Shaping a helical minibinder for a Flavobacterium DUF4252 protein

The target, a DUF4252 domain-containing protein from Flavobacterium: MKKLMVTLCLAFVAFTTQAQSFDKLEKSENVTKVMVNKSMFSFIGKMAHKEKMTAEDQKIMDFIGKITKFKMYTTTDSSLRSEMKSIAGKYRKSKEFEELLRVNDGGKEVEFLMKSGKNDEISELIMYVEGDGEQESVIFQLSLS

The starting design, a 63-residue minibinder: MKITKDELIEILDGLEAVFELLEKVFKENEIPDGSSDDSLAPMLIRAINAIEEGREVVEEVEQ

Here is the predicted structure of the unmutated complex.
Amino acid sequence: MKKLMVTLCLAFVAFTTQAQSFDKLEKSENVTKVMVNKSMFSFIGKMAHKEKMTAEDQKIMDFIGKITKFKMYTTTDSSLRSEMKSIAGKYRKSKEFEELLRVNDGGKEVEFLMKSGKNDEISELIMYVEGDGEQESVIFQLSLS
Amino acid sequence: MKITKDELIEILDGLEAVFELLEKVFKENEIPDGSSDDSLAPMLIRAINAIEEGREVVEEVEQ
Repeated sequence: MKKLMVTLCLAFVAFTTQAQSFDKLEKSENVTKVMVNKSMFSFIGKMAHKEKMTAEDQKIMDFIGKITKFKMYTTTDSSLRSEMKSIAGKYRKSKEFEELLRVNDGGKEVEFLMKSGKNDEISELIMYVEGDGEQESVIFQLSLS
Repeated sequence: MKITKDELIEILDGLEAVFELLEKVFKENEIPDGSSDDSLAPMLIRAINAIEEGREVVEEVEQ
């Protein structure tokens, strides 16, 4: 009983860590989705590896090694724009995330939020771009190790 | 704020470079697309454009 309750609490905490979930966007046909996982980033690193790598090439390869996941969603659908705004709002209100920047650029609101990991290094970066009319709304989550 | 404007720009530049490399790798090894297919190349270009747009906004912020 007590061991089962502890297990459920740990599973619930892990599950609620993904509570700012993109599930509705993932299931929608009116959303363009770009998801790149760590295996794909590793594959790109292997494919791009060359015998003669410049210092800049090495810098790019080092950055690829830090990326664990990238998720991006774009849409012009009004209902899904509202969902993206709601997701961004949940990140903004989260104690784990800090607002880095929020600006209005020509009627387009852009917001960056970050979560710190070890040694105050960034572990997650959220970008939210609010579109209107014909302009797409965009949200992405970049996860780093 | 734990990171600076320049550090955020560096992350976005790095991310853009990674997606440009990804697009190049898929383009050079791409099999002819079916027009009804969810091709990765247009989606990667959209990611590149979104990252660049966000980066431009960050660059315009005064510190």

The site was a largely hydrophobic surface made of target strands, including V36, F70, M72, F112 and F140, and neighboring helices, including M40, F41, I44 and F63. The binder lay against it with two helices. Every structure and binding effect described here came from computation rather than experiment.

Trial 1 made F19L and L40F, and was predicted to improve binding. L19, in the first helix, kept the target's F70 but gave up V36, while F40, in the second, brushed V34 and V36 where leucine had made no lasting contact. The binder's L12 also reached F140, and its I51 reached F70 and M72. Moving the ring may have let the helices settle better. Both edits were kept.

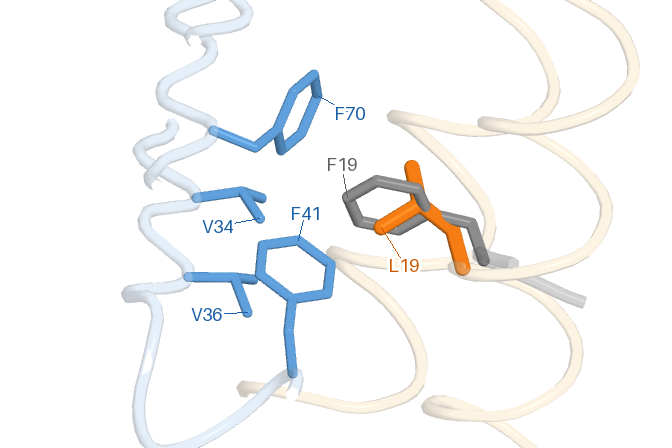
F19L near the target's V34, V36, F41 and F70, with the old side chain gray, the new one orange and target residues blue. Dashes in these pictures mark polar contacts in a single prediction; the text follows the consensus of the predictions, so the two can differ.

V57T and V61A, in trial 2, were predicted to impair binding relative to that design. Near the second helix's end, T57 still met the target's V103 and V110, but A61 lost L101 and only grazed V103. A hydroxyl on a greasy patch or a shortened side chain could each have been costly.

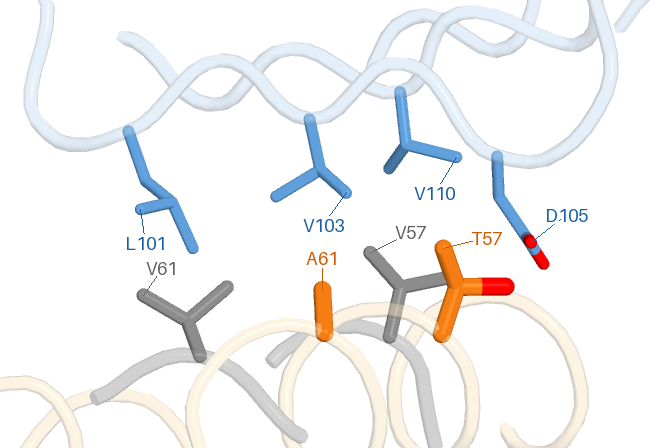
V57T and V61A beside the target's L101, V103, D105 and V110.

Trial 3 combined F26I, G54T, V58I and V61A, and the predicted harm was large. I26 let go of the target's M40, and A61 traded L101 for V103. T54 pressed against V110, F112 and M127, which glycine had only skimmed, while I58 kept L101 and F112. The added bulk may have lifted the second helix, since its A47 and A50 both lost M72.

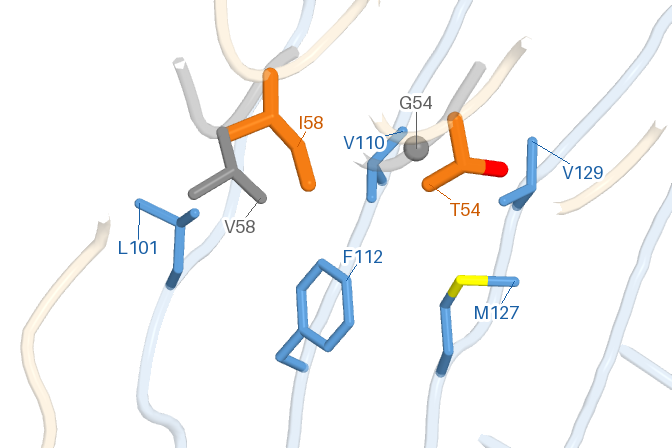
G54T and V58I with the target's L101, V110, F112, M127 and V129.

In trial 4, F40L and I51L were predicted to be harmful. Position 40 lost its light touch on the target's V34 and V36. L51 held F140 but not F70 or M72, suggesting that leucine, though the same size as isoleucine, fitted this spot less well.

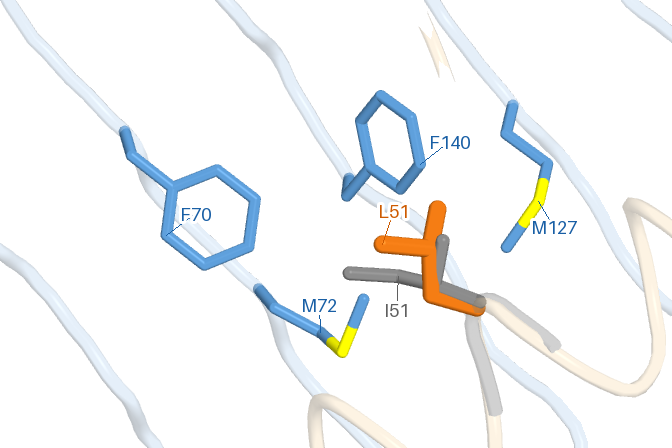
I51L among the target's F70, M72, M127 and F140.

Trial 5 tried V18W and L21F in the first helix, and binding was predicted to suffer badly. W18 kept the target's F41 and I64 and exchanged I67 for I44, while F21 retained I44 and A48. The binder's L22 lost M40. Two rings were perhaps too bulky against the target's helices.

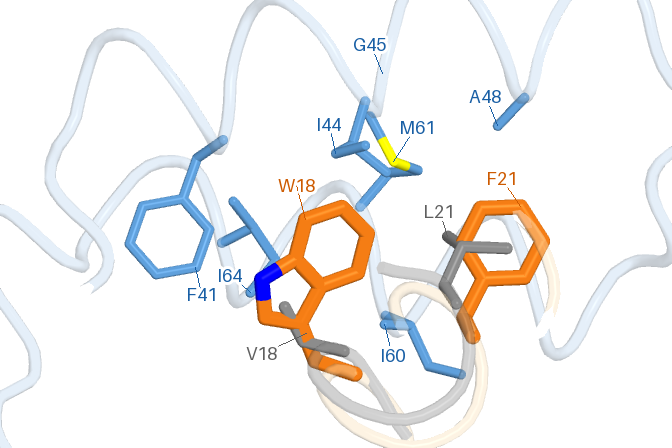
V18W and L21F facing the target's F41, I44, A48, I60 and I64.

K2L and L44E followed in trial 6 and were predicted to impair binding severely. K2 had grazed the target's E98, L100 and M114, and L44 its V34; neither replacement held a contact. The binder's V18, L22 and I51 also lost I67, V36 and F70, respectively. A charge near the hydrophobic interface may have disturbed the fit.

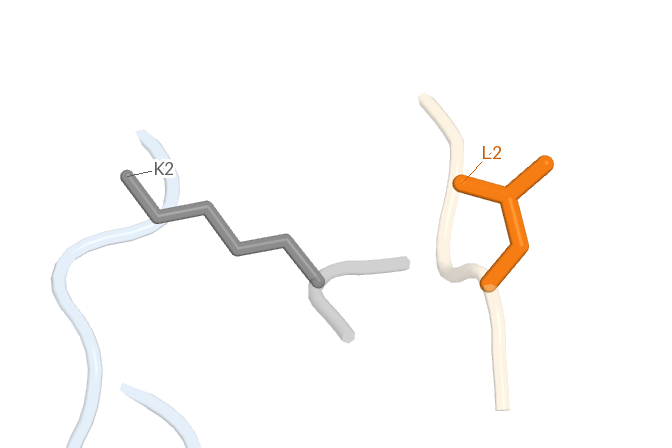
K2L, with the old binder overlaid on the new pose and no target residue near enough to draw.

Trial 7 paired M1Y with L15Q, predicted to be very harmful. The terminal residue touched the target only lightly either way. L15, however, had nestled against the target's F70, F140 and L142, and Q15 exchanged F140 for F63. Burying a polar amide among these oily side chains was the likelier problem.

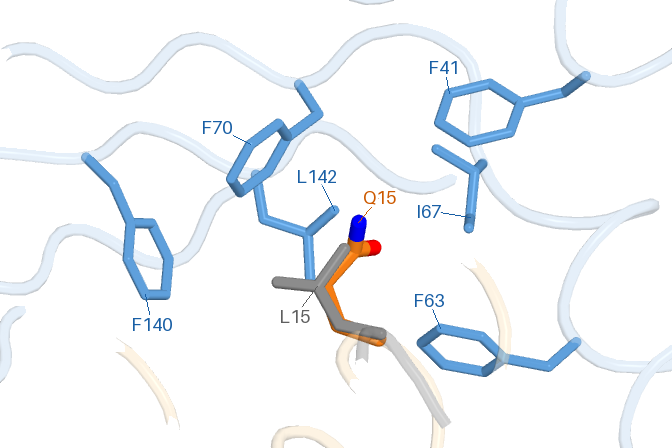
L15Q surrounded by the target's F41, F63, I67, F70, F140 and L142.

With V18L and L19F, trial 8 was predicted to impair binding greatly. L18 lost the target's I67, while F19 added V34 and V36 to F70. Elsewhere the binder's L12 lost F140, L22 lost M40 and R46 lost its salt bridge to E136. With F40 already beside V34 and V36, the restored ring may have crowded the interface.

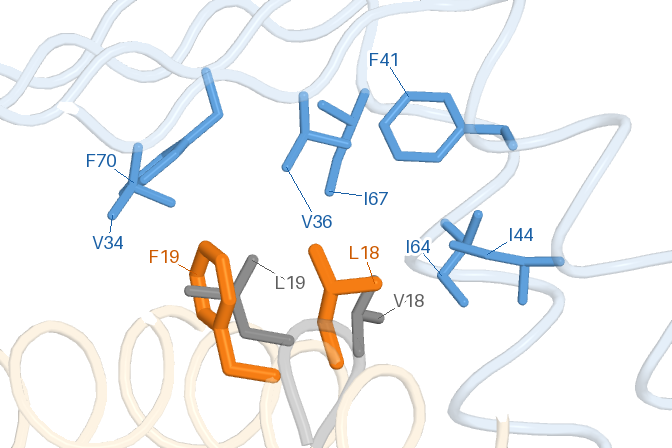
V18L and L19F near the target's V34, V36, F41, I64, I67 and F70.

Trial 9 introduced L21A, I31T, A47I and A50N, for a large predicted loss in binding. A21 gave up the target's A48 and most of its hold on I44, while loop position 31 had no lasting contact before or after. In the second helix, I47 added V34 and F70, and N50 gained a hydrogen bond to E136. Those gains may have been outweighed by a gap at 21, or may themselves have strained the fit.

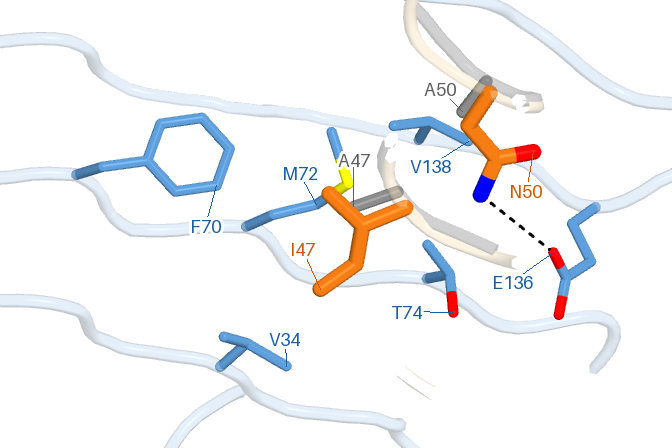
A47I and A50N with the target's V34, F70, M72, T74, E136 and V138.

The edits in trial 10, V58T and V61T, were predicted to be highly harmful. The variant could not be placed reliably, so its contacts were unknown. Both valines had rested on the target's L101, and V58 also on F112. Threonine has nearly valine's shape, which pointed to polarity as the trouble.

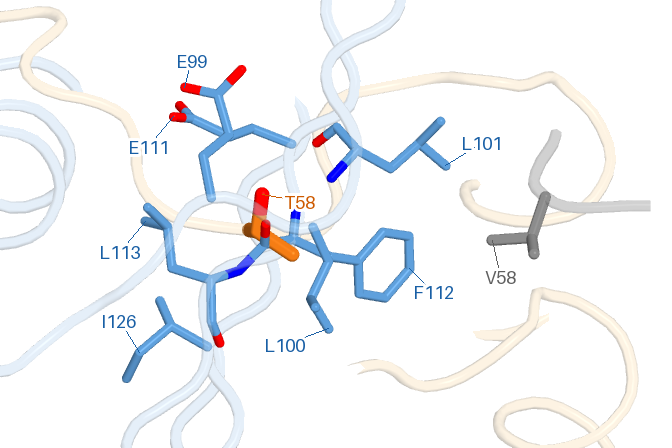
V58T, overlaid on the earlier design's pose, near the target's L100, L101 and F112.

M1H and L22W, in trial 11, were predicted to impair binding. H1 picked up the target's D120, and W22 met V36, M40 and I44 just as leucine had. But the binder's F26 lost M40 and its I51 lost F70, as though the large ring had displaced other side chains.

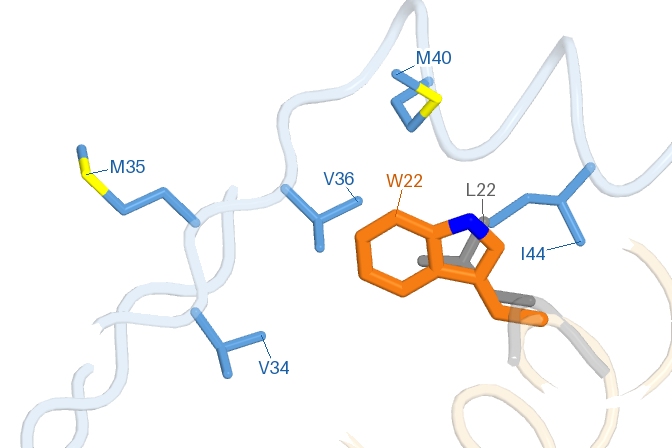
L22W against the target's V34, V36, M40 and I44.

Trial 12 made L12R, L22I, I51R and V58H, predicted to damage binding heavily. No trustworthy arrangement emerged. L22 had faced the target's V36, M40 and I44, and the other three had covered its strands around F112 and F140. Charged or polar groups would plausibly be hard to bury there, though no single edit could be blamed.

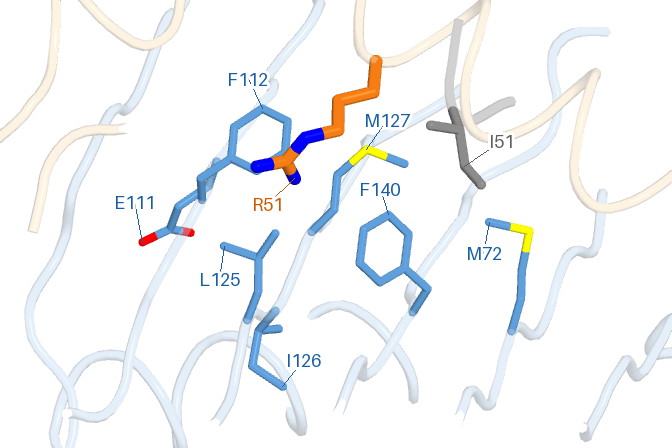
I51R, superimposed on the earlier design's pose, near the target's M72, F112, M127 and F140.

In trial 13, I3V, L8F, L19F and I51F were predicted to impair binding sharply, and the binding geometry was again uncertain. I3 had lain on the target's L100 and M114, L8 on F112 and L125, and both L19 and I51 on F70. Three new rings may have overfilled the interface.

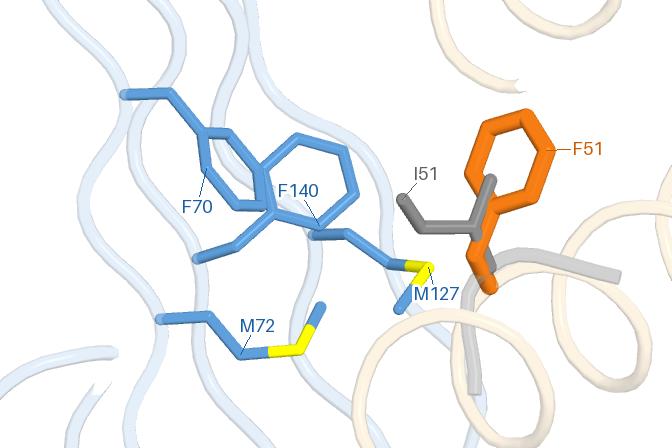
I51F, placed on the earlier design's pose, beside the target's F70, M72, M127 and F140.

L22I and M43N made up trial 14 and were predicted to be helpful. I22 kept the target's V36 and I44 and traded M40 for F41. In the second helix, M43 had only skimmed the strand from T32 to V34, whereas N43 sat against T32 and hydrogen-bonded to the backbone of K33. A short amide likely suited that accessible backbone. Both edits joined the best design so far.

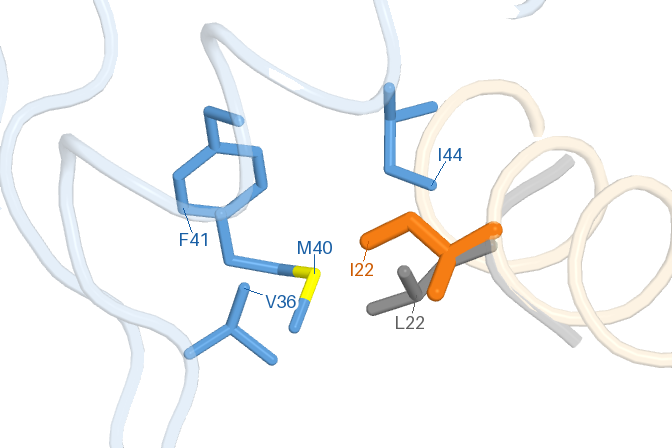
L22I with the target's V36, M40, F41 and I44.

Trial 15 added G14L, L21M, V25A and E56N, and binding was predicted to improve. G14 had only grazed the target's F63, but L14 covered K59, I60 and F63. M21 kept I44 and traded A48 for I64, A25 kept M47 but released I44, and position 56 stayed clear of the target. Filling the space at 14 was a plausible source of the gain, though it was not tested alone. All four were carried forward.

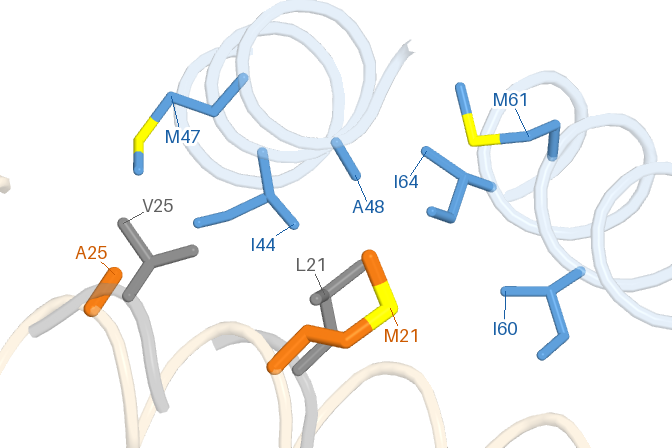
L21M and V25A beside the target's I44, M47, A48, I60 and I64.

Trial 16 tried A50I and E53D, predicted to be harmless but no real help. I50 met the target's M72 and V138 as alanine had, and the shorter D53 lost a faint contact with K108. Neither edit was kept.

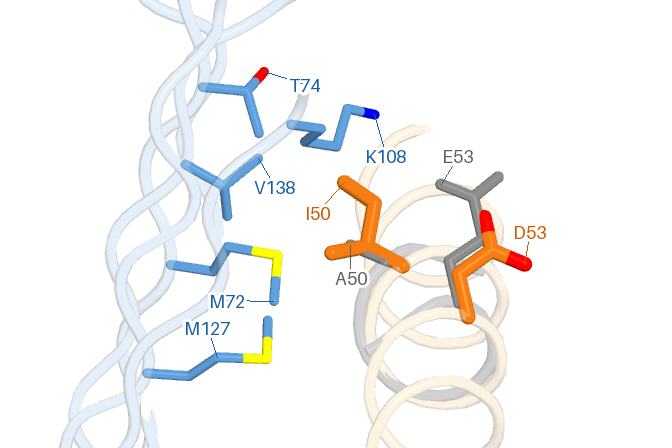
A50I and E53D near the target's M72, T74, K108, M127 and V138.

The best design overall came from trial 15. It carried G14L, F19L, L21M, L22I, V25A, L40F, M43N and E56N, and was predicted to bind far better than the start, with a confidently modelled interface.

Its sequence: MKITKDELIEILDLLEAVLEMIEKAFKENEIPDGSSDDSFAPNLIRAINAIEEGRNVVEEVEQ

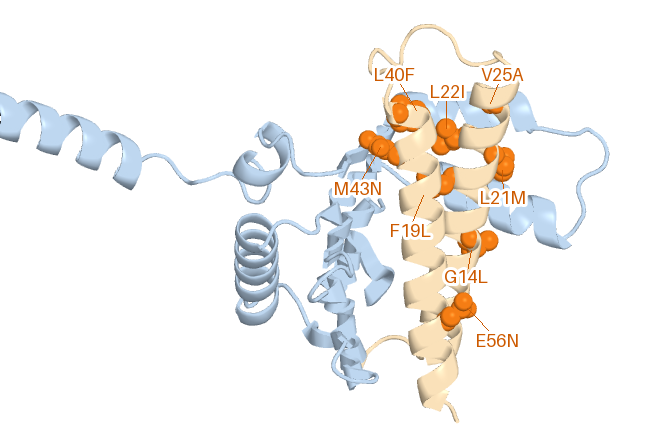
The whole final complex, with the target pale blue, the binder pale orange and side chains that differ from the start as orange spheres.

Against this target, the predictions favor a continuous surface of mostly aliphatic side chains. The binder's L8, L12, L15, L19, I51, V57, V58 and V61 covered the target's strands, including F70, L101, V103, F112 and F140. Against its helices, the favored set was leucine at 14, valine at 18, flexible methionine at 21 and isoleucine at 22, with rings farther along at 26 and 40. Polar residues fitted at the rim, where the binder's N43 met the backbone of K33, R46 paired with E136 and E10 with K59.

The predictions argue against polar or charged side chains at binder positions 12, 15, 44, 51, 57, 58 and 61, rings at 18, 19, 21, 22 and 51, and alanine at 21 or 61. Since every edit came with others, these are patterns across combinations rather than isolated effects.